# Redesigning a minibinder for an ECF sigma factor

The target is an ECF sigma factor family protein from Oceanococcus atlanticus.

Target sequence: MAQSGSSVELQDMTRQLYAELKGLAATLRRQHQVGDTLNTTALVGEAYLKLRHSGGWESRQHFLRVAAHAIRQVLVDEARYWLTAKRQGASSAVSLDDQHDVGEAASDEFLVNLDQALTQLEAFNPRLAALVECRYFAGYSDDDITALLDITERTLRRDWVKAKAWLHHVLGEEIH

Starting binder sequence: QEELSLEEQAEIVKRMLKRLKRYYKRQKKEKKPTKEEEQSTKAIKVIIEAYERKLKKLKKKLKA

Every structure and outcome here comes from computational prediction rather than measurement.

## Leu20 to Ile and Val46 to Asn

In the starting binder, our first parent, Leu20 on the first helix touches target Val74, while Val46 on the second meets target Ala47 and Leu51. Changing Leu20 to Ile and Val46 to Asn sharply decreases predicted affinity. No reliable bound arrangement emerges. A polar amide probably suits that nonpolar patch poorly, though Ile20 may also contribute.

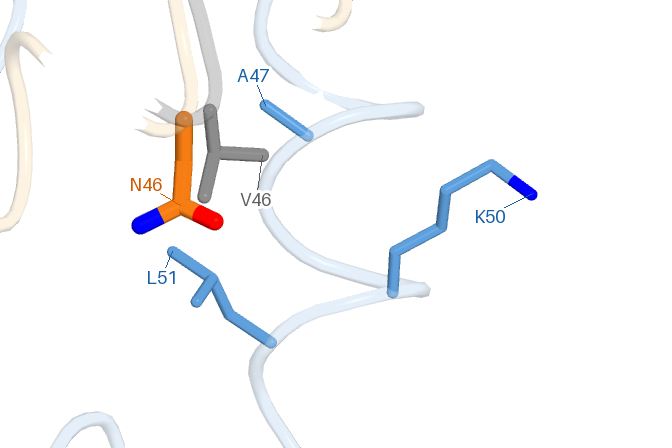
Val46 to Asn, with the old side chain in gray, the new one in orange, and target Ala47, Lys50 and Leu51 in blue. Each close-up shows one of several predicted models, with close polar atoms joined by dashes; the text follows the consensus of the predictions, so the two can differ.

## Gln9 to Glu and Lys54 to Arg

Binder Gln9 rests against target Thr37 and Leu38, and binder Lys54 against target Leu38 and Leu43. With Gln9 to Glu and Lys54 to Arg, predicted affinity decreases. Glu9 keeps only Leu38, Arg54 keeps only Leu43, and the salt bridge from binder Glu49 to target Lys50 disappears. Looser packing is a plausible cause.

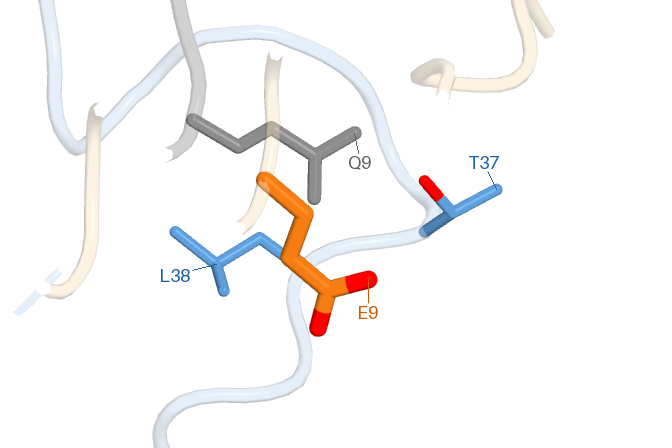
Gln9 to Glu beside target Thr37 and Leu38.

## Lys18 to Arg and Lys54 to Tyr

This variant changes Lys18 to Arg, where the binder grazes target Asp98, and Lys54 to Tyr, over target Leu38 and Leu43. Predicted affinity decreases, and the binder's placement becomes uncertain. A rigid ring may fit less easily than lysine's flexible chain.

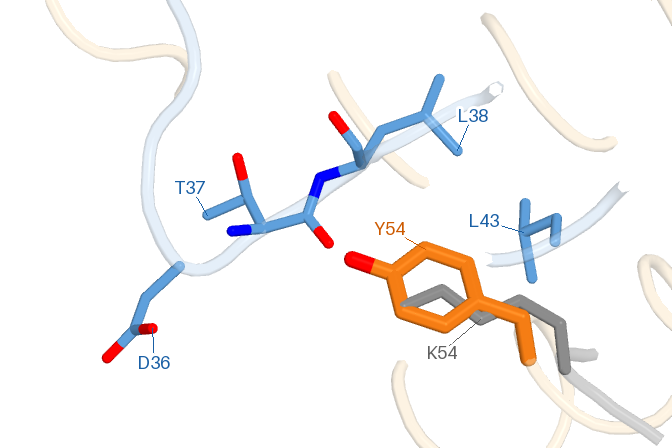
Lys54 to Tyr near target Asp36, Thr37, Leu38 and Leu43.

## Gln39 to Asn and Ile44 to Phe

Binder Gln39 touches target Trp57 and hydrogen-bonds to the neighboring Gly56 backbone, while binder Ile44 sits on target Ala70. Gln39 to Asn with Ile44 to Phe brings a large decrease in predicted affinity. There is no dependable structure to inspect, but the shorter amide might lose its reach, and the ring might crowd the target's helix.

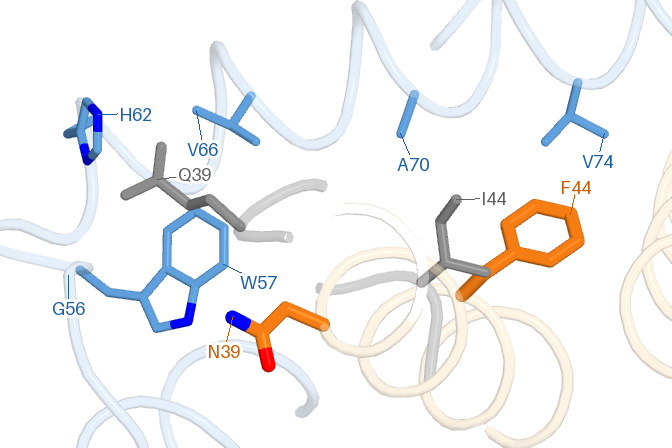
Ile44 to Phe and Gln39 to Asn, with target Gly56, Trp57, Val66 and Ala70.

## Gln9 to Val and Lys42 to Met

The replacements are Gln9 to Val, against target Thr37 and Leu38, and Lys42 to Met, where the binder only brushes target Leu51 and Trp57. Predicted affinity is essentially unchanged, so the parent stays. Val9 keeps both partners and Met42 settles onto Leu51 and Trp57. Losses elsewhere, including binder Glu49's salt bridge, may offset that packing.

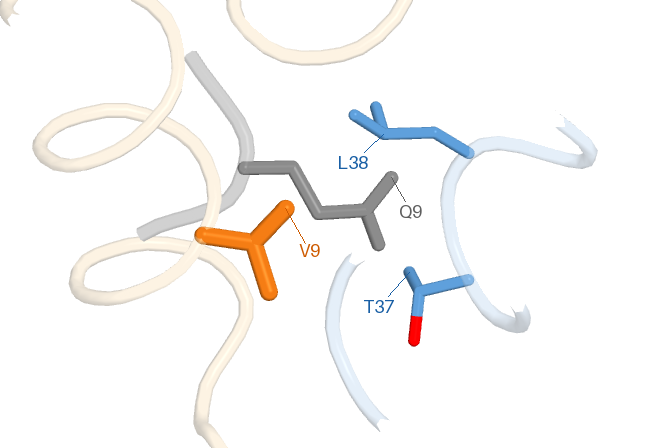
Gln9 to Val next to target Thr37 and Leu38.

## Gln39 to Val and Val46 to Met

Gln39 to Val alters the binder's contact with target Gly56 and Trp57, and Val46 to Met lengthens the side chain facing target Ala47 and Leu51. The pair decreases predicted affinity. Val39 still touches Trp57 but lacks the hydrogen bond, Met46 loses Ala47, and binder Glu49 loses its salt bridge. Hydrophobic character alone apparently does not ensure a fit.

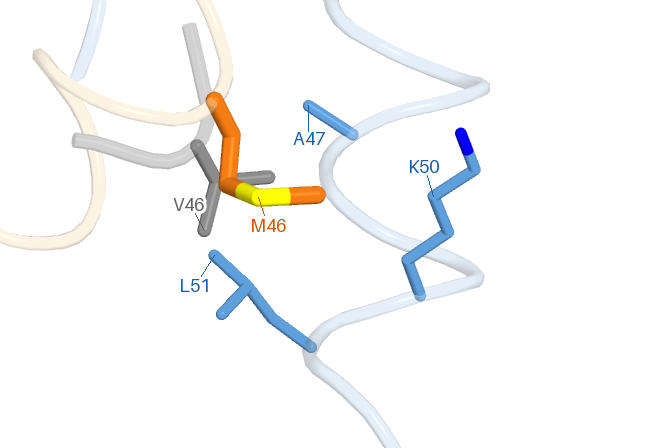
Val46 to Met with target Ala47, Lys50 and Leu51.

## Arg26 to Leu and Ile47 to Ser

The parent's Arg26 forms a salt bridge with target Asp77, and its Ile47 lies against target Ala67. After Arg26 to Leu and Ile47 to Ser, predicted affinity decreases steeply. The binder cannot be placed reliably. Removing a charge pair and a hydrophobic contact together could weaken the hold of both helices.

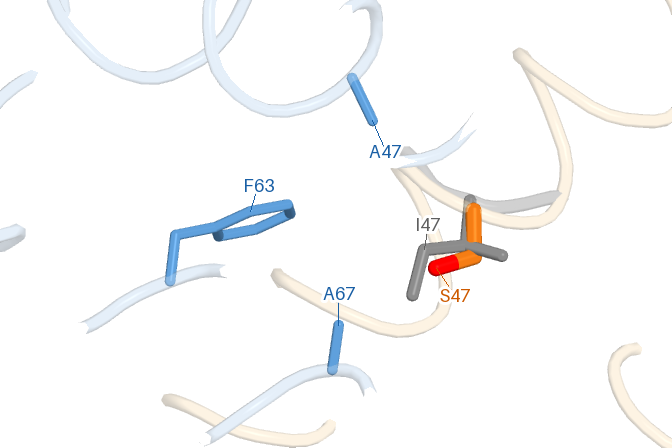
Ile47 to Ser, overlaid on the parent's pose, with target Ala47, Phe63 and Ala67.

## Leu20 to Met and Tyr51 to Arg

Here Leu20 to Met changes the binder's partner for target Val74, and Tyr51 to Arg its partner for target Leu43. The decrease in predicted affinity is large, leaving no trustworthy arrangement. Putting a charge against leucine may be costly, although methionine's effect cannot be separated out.

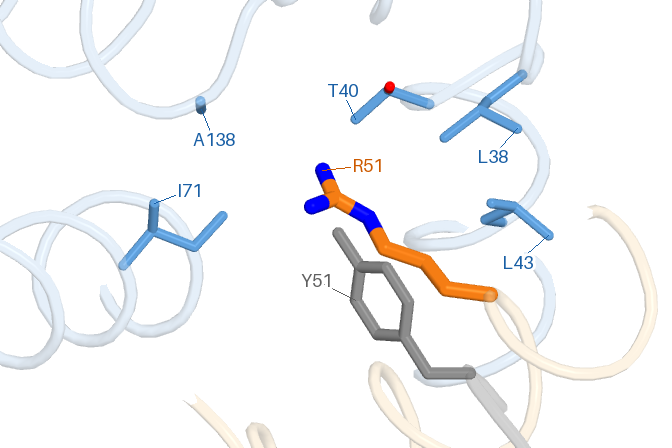
Tyr51 to Arg among target Leu38, Thr40, Leu43 and Ile71.

## Lys42 to Ile and Ala43 to Gly

Binder Lys42 skims target Leu51 and Trp57, while binder Ala43 nestles against target Trp57 and Phe63. Predicted affinity decreases with Lys42 to Ile and Ala43 to Gly. The new contacts are uncertain. Glycine removes a methyl group and tends to destabilize helices, and either effect could matter.

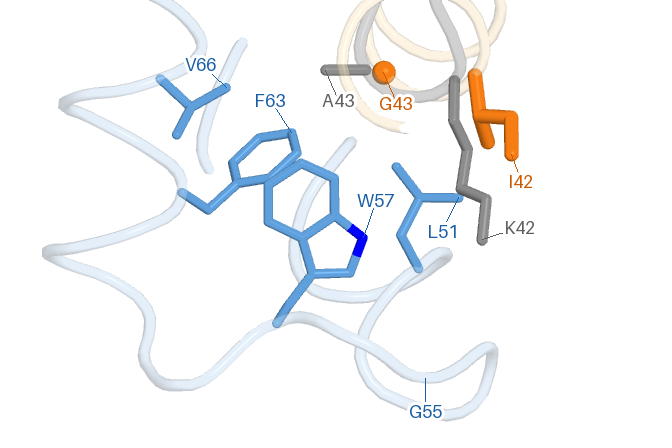
Ala43 to Gly and Lys42 to Ile near target Leu51, Trp57 and Phe63.

## Val13 to Ile and Leu20 to Ile

Both replacements lie on the binder's first helix: Val13 to Ile at the contact with target Leu38, and Leu20 to Ile at target Val74. Predicted affinity decreases greatly, with no convincing docked structure. Ile20 has now appeared in two large losses, hinting that branching near the backbone fits poorly here, though neither variant isolates it.

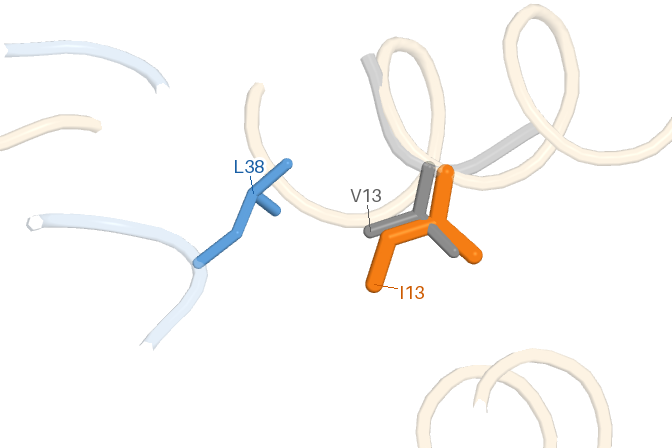
Val13 to Ile beside target Leu38.

## Tyr23 to Glu and Ala50 to Asp

Binder Tyr23 spans target Gln73, Val74 and Asp77, and binder Ala50 lightly touches target Leu43 and Glu46. Introducing Tyr23 to Glu and Ala50 to Asp strongly decreases predicted affinity. The geometry is unresolved, but both new carboxylates would lie near acidic target residues, making repulsion a likely addition to the cost of losing the ring.

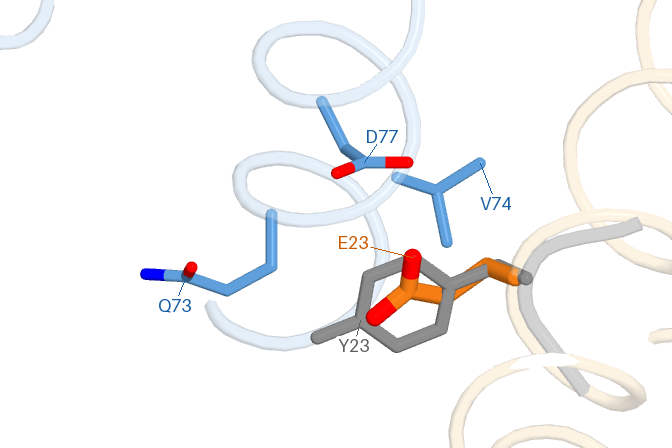
Tyr23 to Glu, overlaid on the parent's pose, with target Gln73, Val74 and Asp77.

## Ala43 to Leu and Ile47 to Val

Ala43 to Leu enlarges the binder residue against target Trp57 and Phe63, while Ile47 to Val shrinks the one against target Ala67. A large decrease in predicted affinity follows, without a well-defined complex. Leucine may be too big for alanine's space, and valine may be too short to reach its partner.

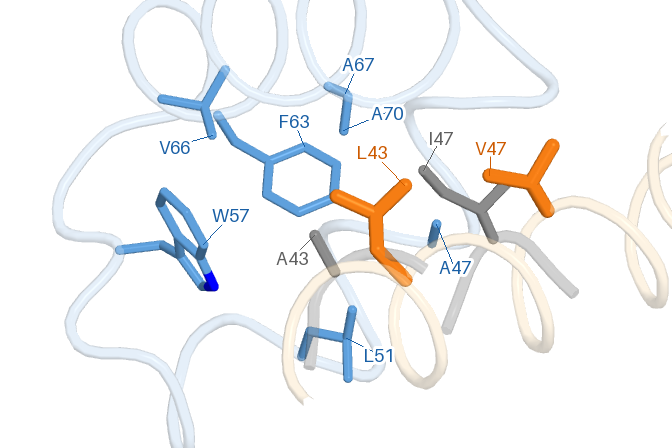
Ala43 to Leu and Ile47 to Val, with target Leu51, Trp57, Phe63 and Ala67.

## Ala43 to Phe and Val46 to Glu

This variant combines Ala43 to Phe, facing target Trp57 and Phe63, with Val46 to Glu, facing target Ala47 and Leu51. Predicted affinity decreases sharply, and no contacts can be read with confidence. Crowding at binder position 43 is again plausible, as is a penalty for burying a charge at position 46.

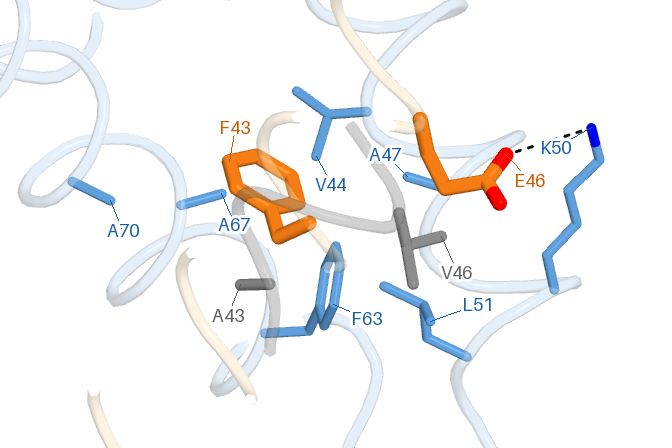
Ala43 to Phe and Val46 to Glu, with target Ala47, Lys50, Leu51 and Phe63.

## Glu11 to Lys and Gln39 to Glu

Binder Glu11 has no consistent target partner, whereas binder Gln39 engages target Gly56 and Trp57. With Glu11 to Lys and Gln39 to Glu, predicted affinity increases, and this variant becomes the parent. Glu39 keeps Trp57 but loses the hydrogen bond, while binder Val46 gains target Phe63. The second helix may sit a little differently, but the contacts do not show which replacement helps.

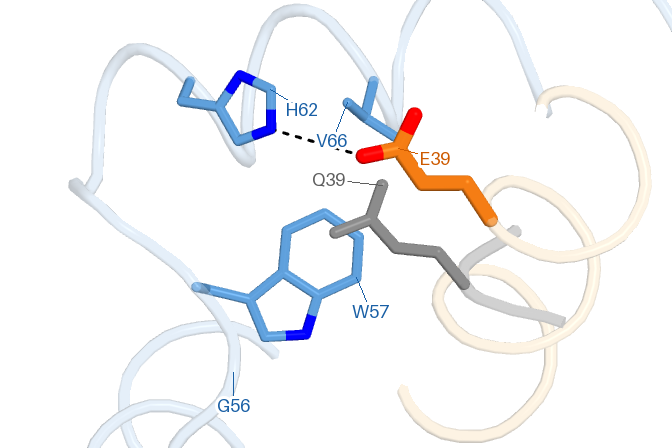
Gln39 to Glu near target Gly56, Trp57, His62 and Val66.

## Arg26 to Tyr and Glu39 to Asn

In the new parent, Arg26 pairs with target Asp77 and Glu39 touches target Trp57. Changing Arg26 to Tyr and Glu39 to Asn decreases predicted affinity. Asn39 retains Trp57, but Tyr26 finds no stable partner and binder Val46 loses target Phe63. The missing salt bridge is a reasonable suspect, since the earlier variant lacking Arg26 also lost ground.

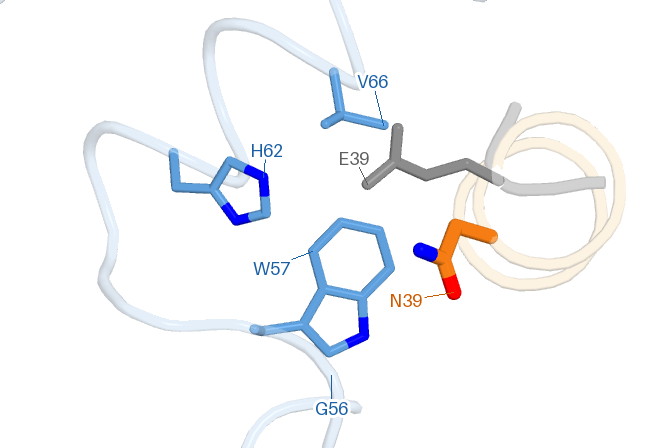
Glu39 to Asn near target Gly56, Trp57, His62 and Val66.

## Arg22 to Ala and Tyr51 to Trp

Binder Arg22 makes a salt bridge with target Glu78, and binder Tyr51 leans on target Leu43. Predicted affinity decreases greatly with Arg22 to Ala and Tyr51 to Trp. No reliable complex is available to explain why, but the lost charge pair, the larger ring or both could be responsible.

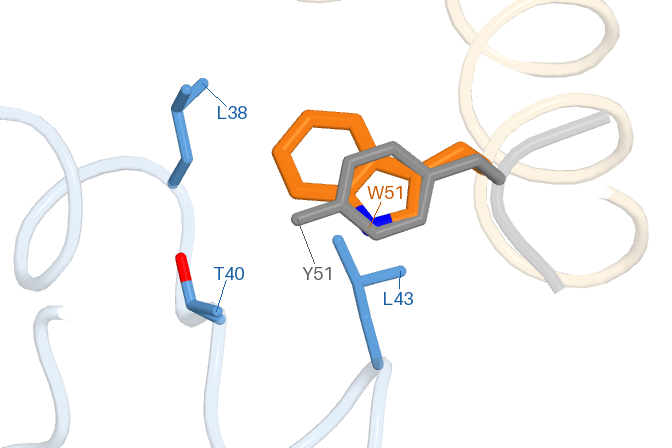
Tyr51 to Trp beside target Leu38, Thr40 and Leu43.

## Arg19 to Ala and Ile44 to Val

Binder Arg19 lies along target Leu75 and Glu78, forming a salt bridge with the latter, and binder Ile44 touches target Ala70. Arg19 to Ala with Ile44 to Val increases predicted affinity, so both are carried forward.

Ala19 still touches Glu78, Val44 only grazes target Ala70 and Val74, and binder Val46 loses target Phe63. These thinner contacts do not explain the gain. Perhaps smaller side chains let the helices settle more comfortably while binder Arg22 still pairs with Glu78.

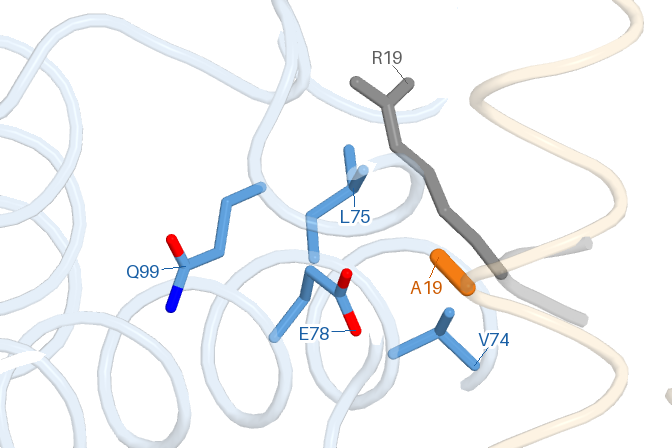
Arg19 to Ala with target Val74, Leu75, Glu78 and Gln99.

## Ile47 to Leu and Arg53 to His

Binder Ile47 contacts target Ala67. Binder Arg53 forms a salt bridge with target Glu46 but also sits near the positive charge of target Lys50. After Ile47 to Leu and Arg53 to His, predicted affinity increases, and both replacements are kept.

Leu47 reaches target Val44 and Ile71 as well as Ala67, while His53 has no lasting contact. Binder Arg15 gains a salt bridge with target Glu104, and binder Lys42 and Val46 take over from Glu39 against target Trp57. Leucine's shape may fill the hydrophobic site better, and removing arginine may ease repulsion.

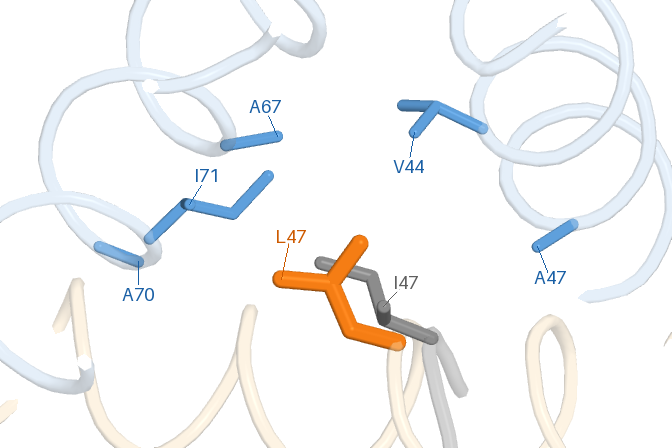
Ile47 to Leu among target Val44, Ala47, Ala67, Ala70 and Ile71.

## The resulting design

That variant is the best overall, with a large increase in predicted affinity over the start and a confidently modelled interface. It carries Glu11 to Lys, Arg19 to Ala, Gln39 to Glu, Ile44 to Val, Ile47 to Leu and Arg53 to His.

Final binder sequence: QEELSLEEQAKIVKRMLKALKRYYKRQKKEKKPTKEEEESTKAVKVLIEAYEHKLKKLKKKLKA

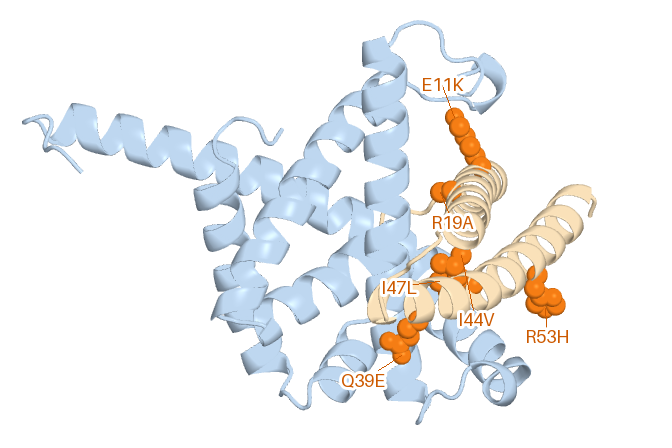
The whole final complex, with the target in pale blue, the binder in pale orange, and side chains that differ from the start as orange spheres.

## What this target wants from a binder

Because replacements came in pairs, preferences at single positions are inferences. On the binder's second helix, the predictions favor closely fitted hydrophobic side chains: small Ala43 against target Phe63, compact Val46 against target Ala47, Leu51, Trp57 and Phe63, and Leu47 against target Val44, Ala67 and Ile71. Binder Tyr51 and Lys54 cover target Leu43 with a ring and a long flexible chain.

On the first helix, they favor keeping nonpolar Val13 against target Leu38, and Leu20 and aromatic Tyr23 against target Val74. Positive side chains complement the nearby acids, with binder Arg15, Arg22 and Arg26 meeting target Glu104, Glu78 and Asp77, respectively. Some salt bridges appear dispensable, since those at binder positions 19 and 53 disappear as predicted affinity increases.

Among the binder variants tried, the predictions disfavor bulk at positions 43 and 44, glycine at 43, isoleucine or methionine at 20, polar side chains at 46 and 47, and acidic ones at 23 and 50. They favor a snug nonpolar face, bordered by positive charges where the target offers acidic partners.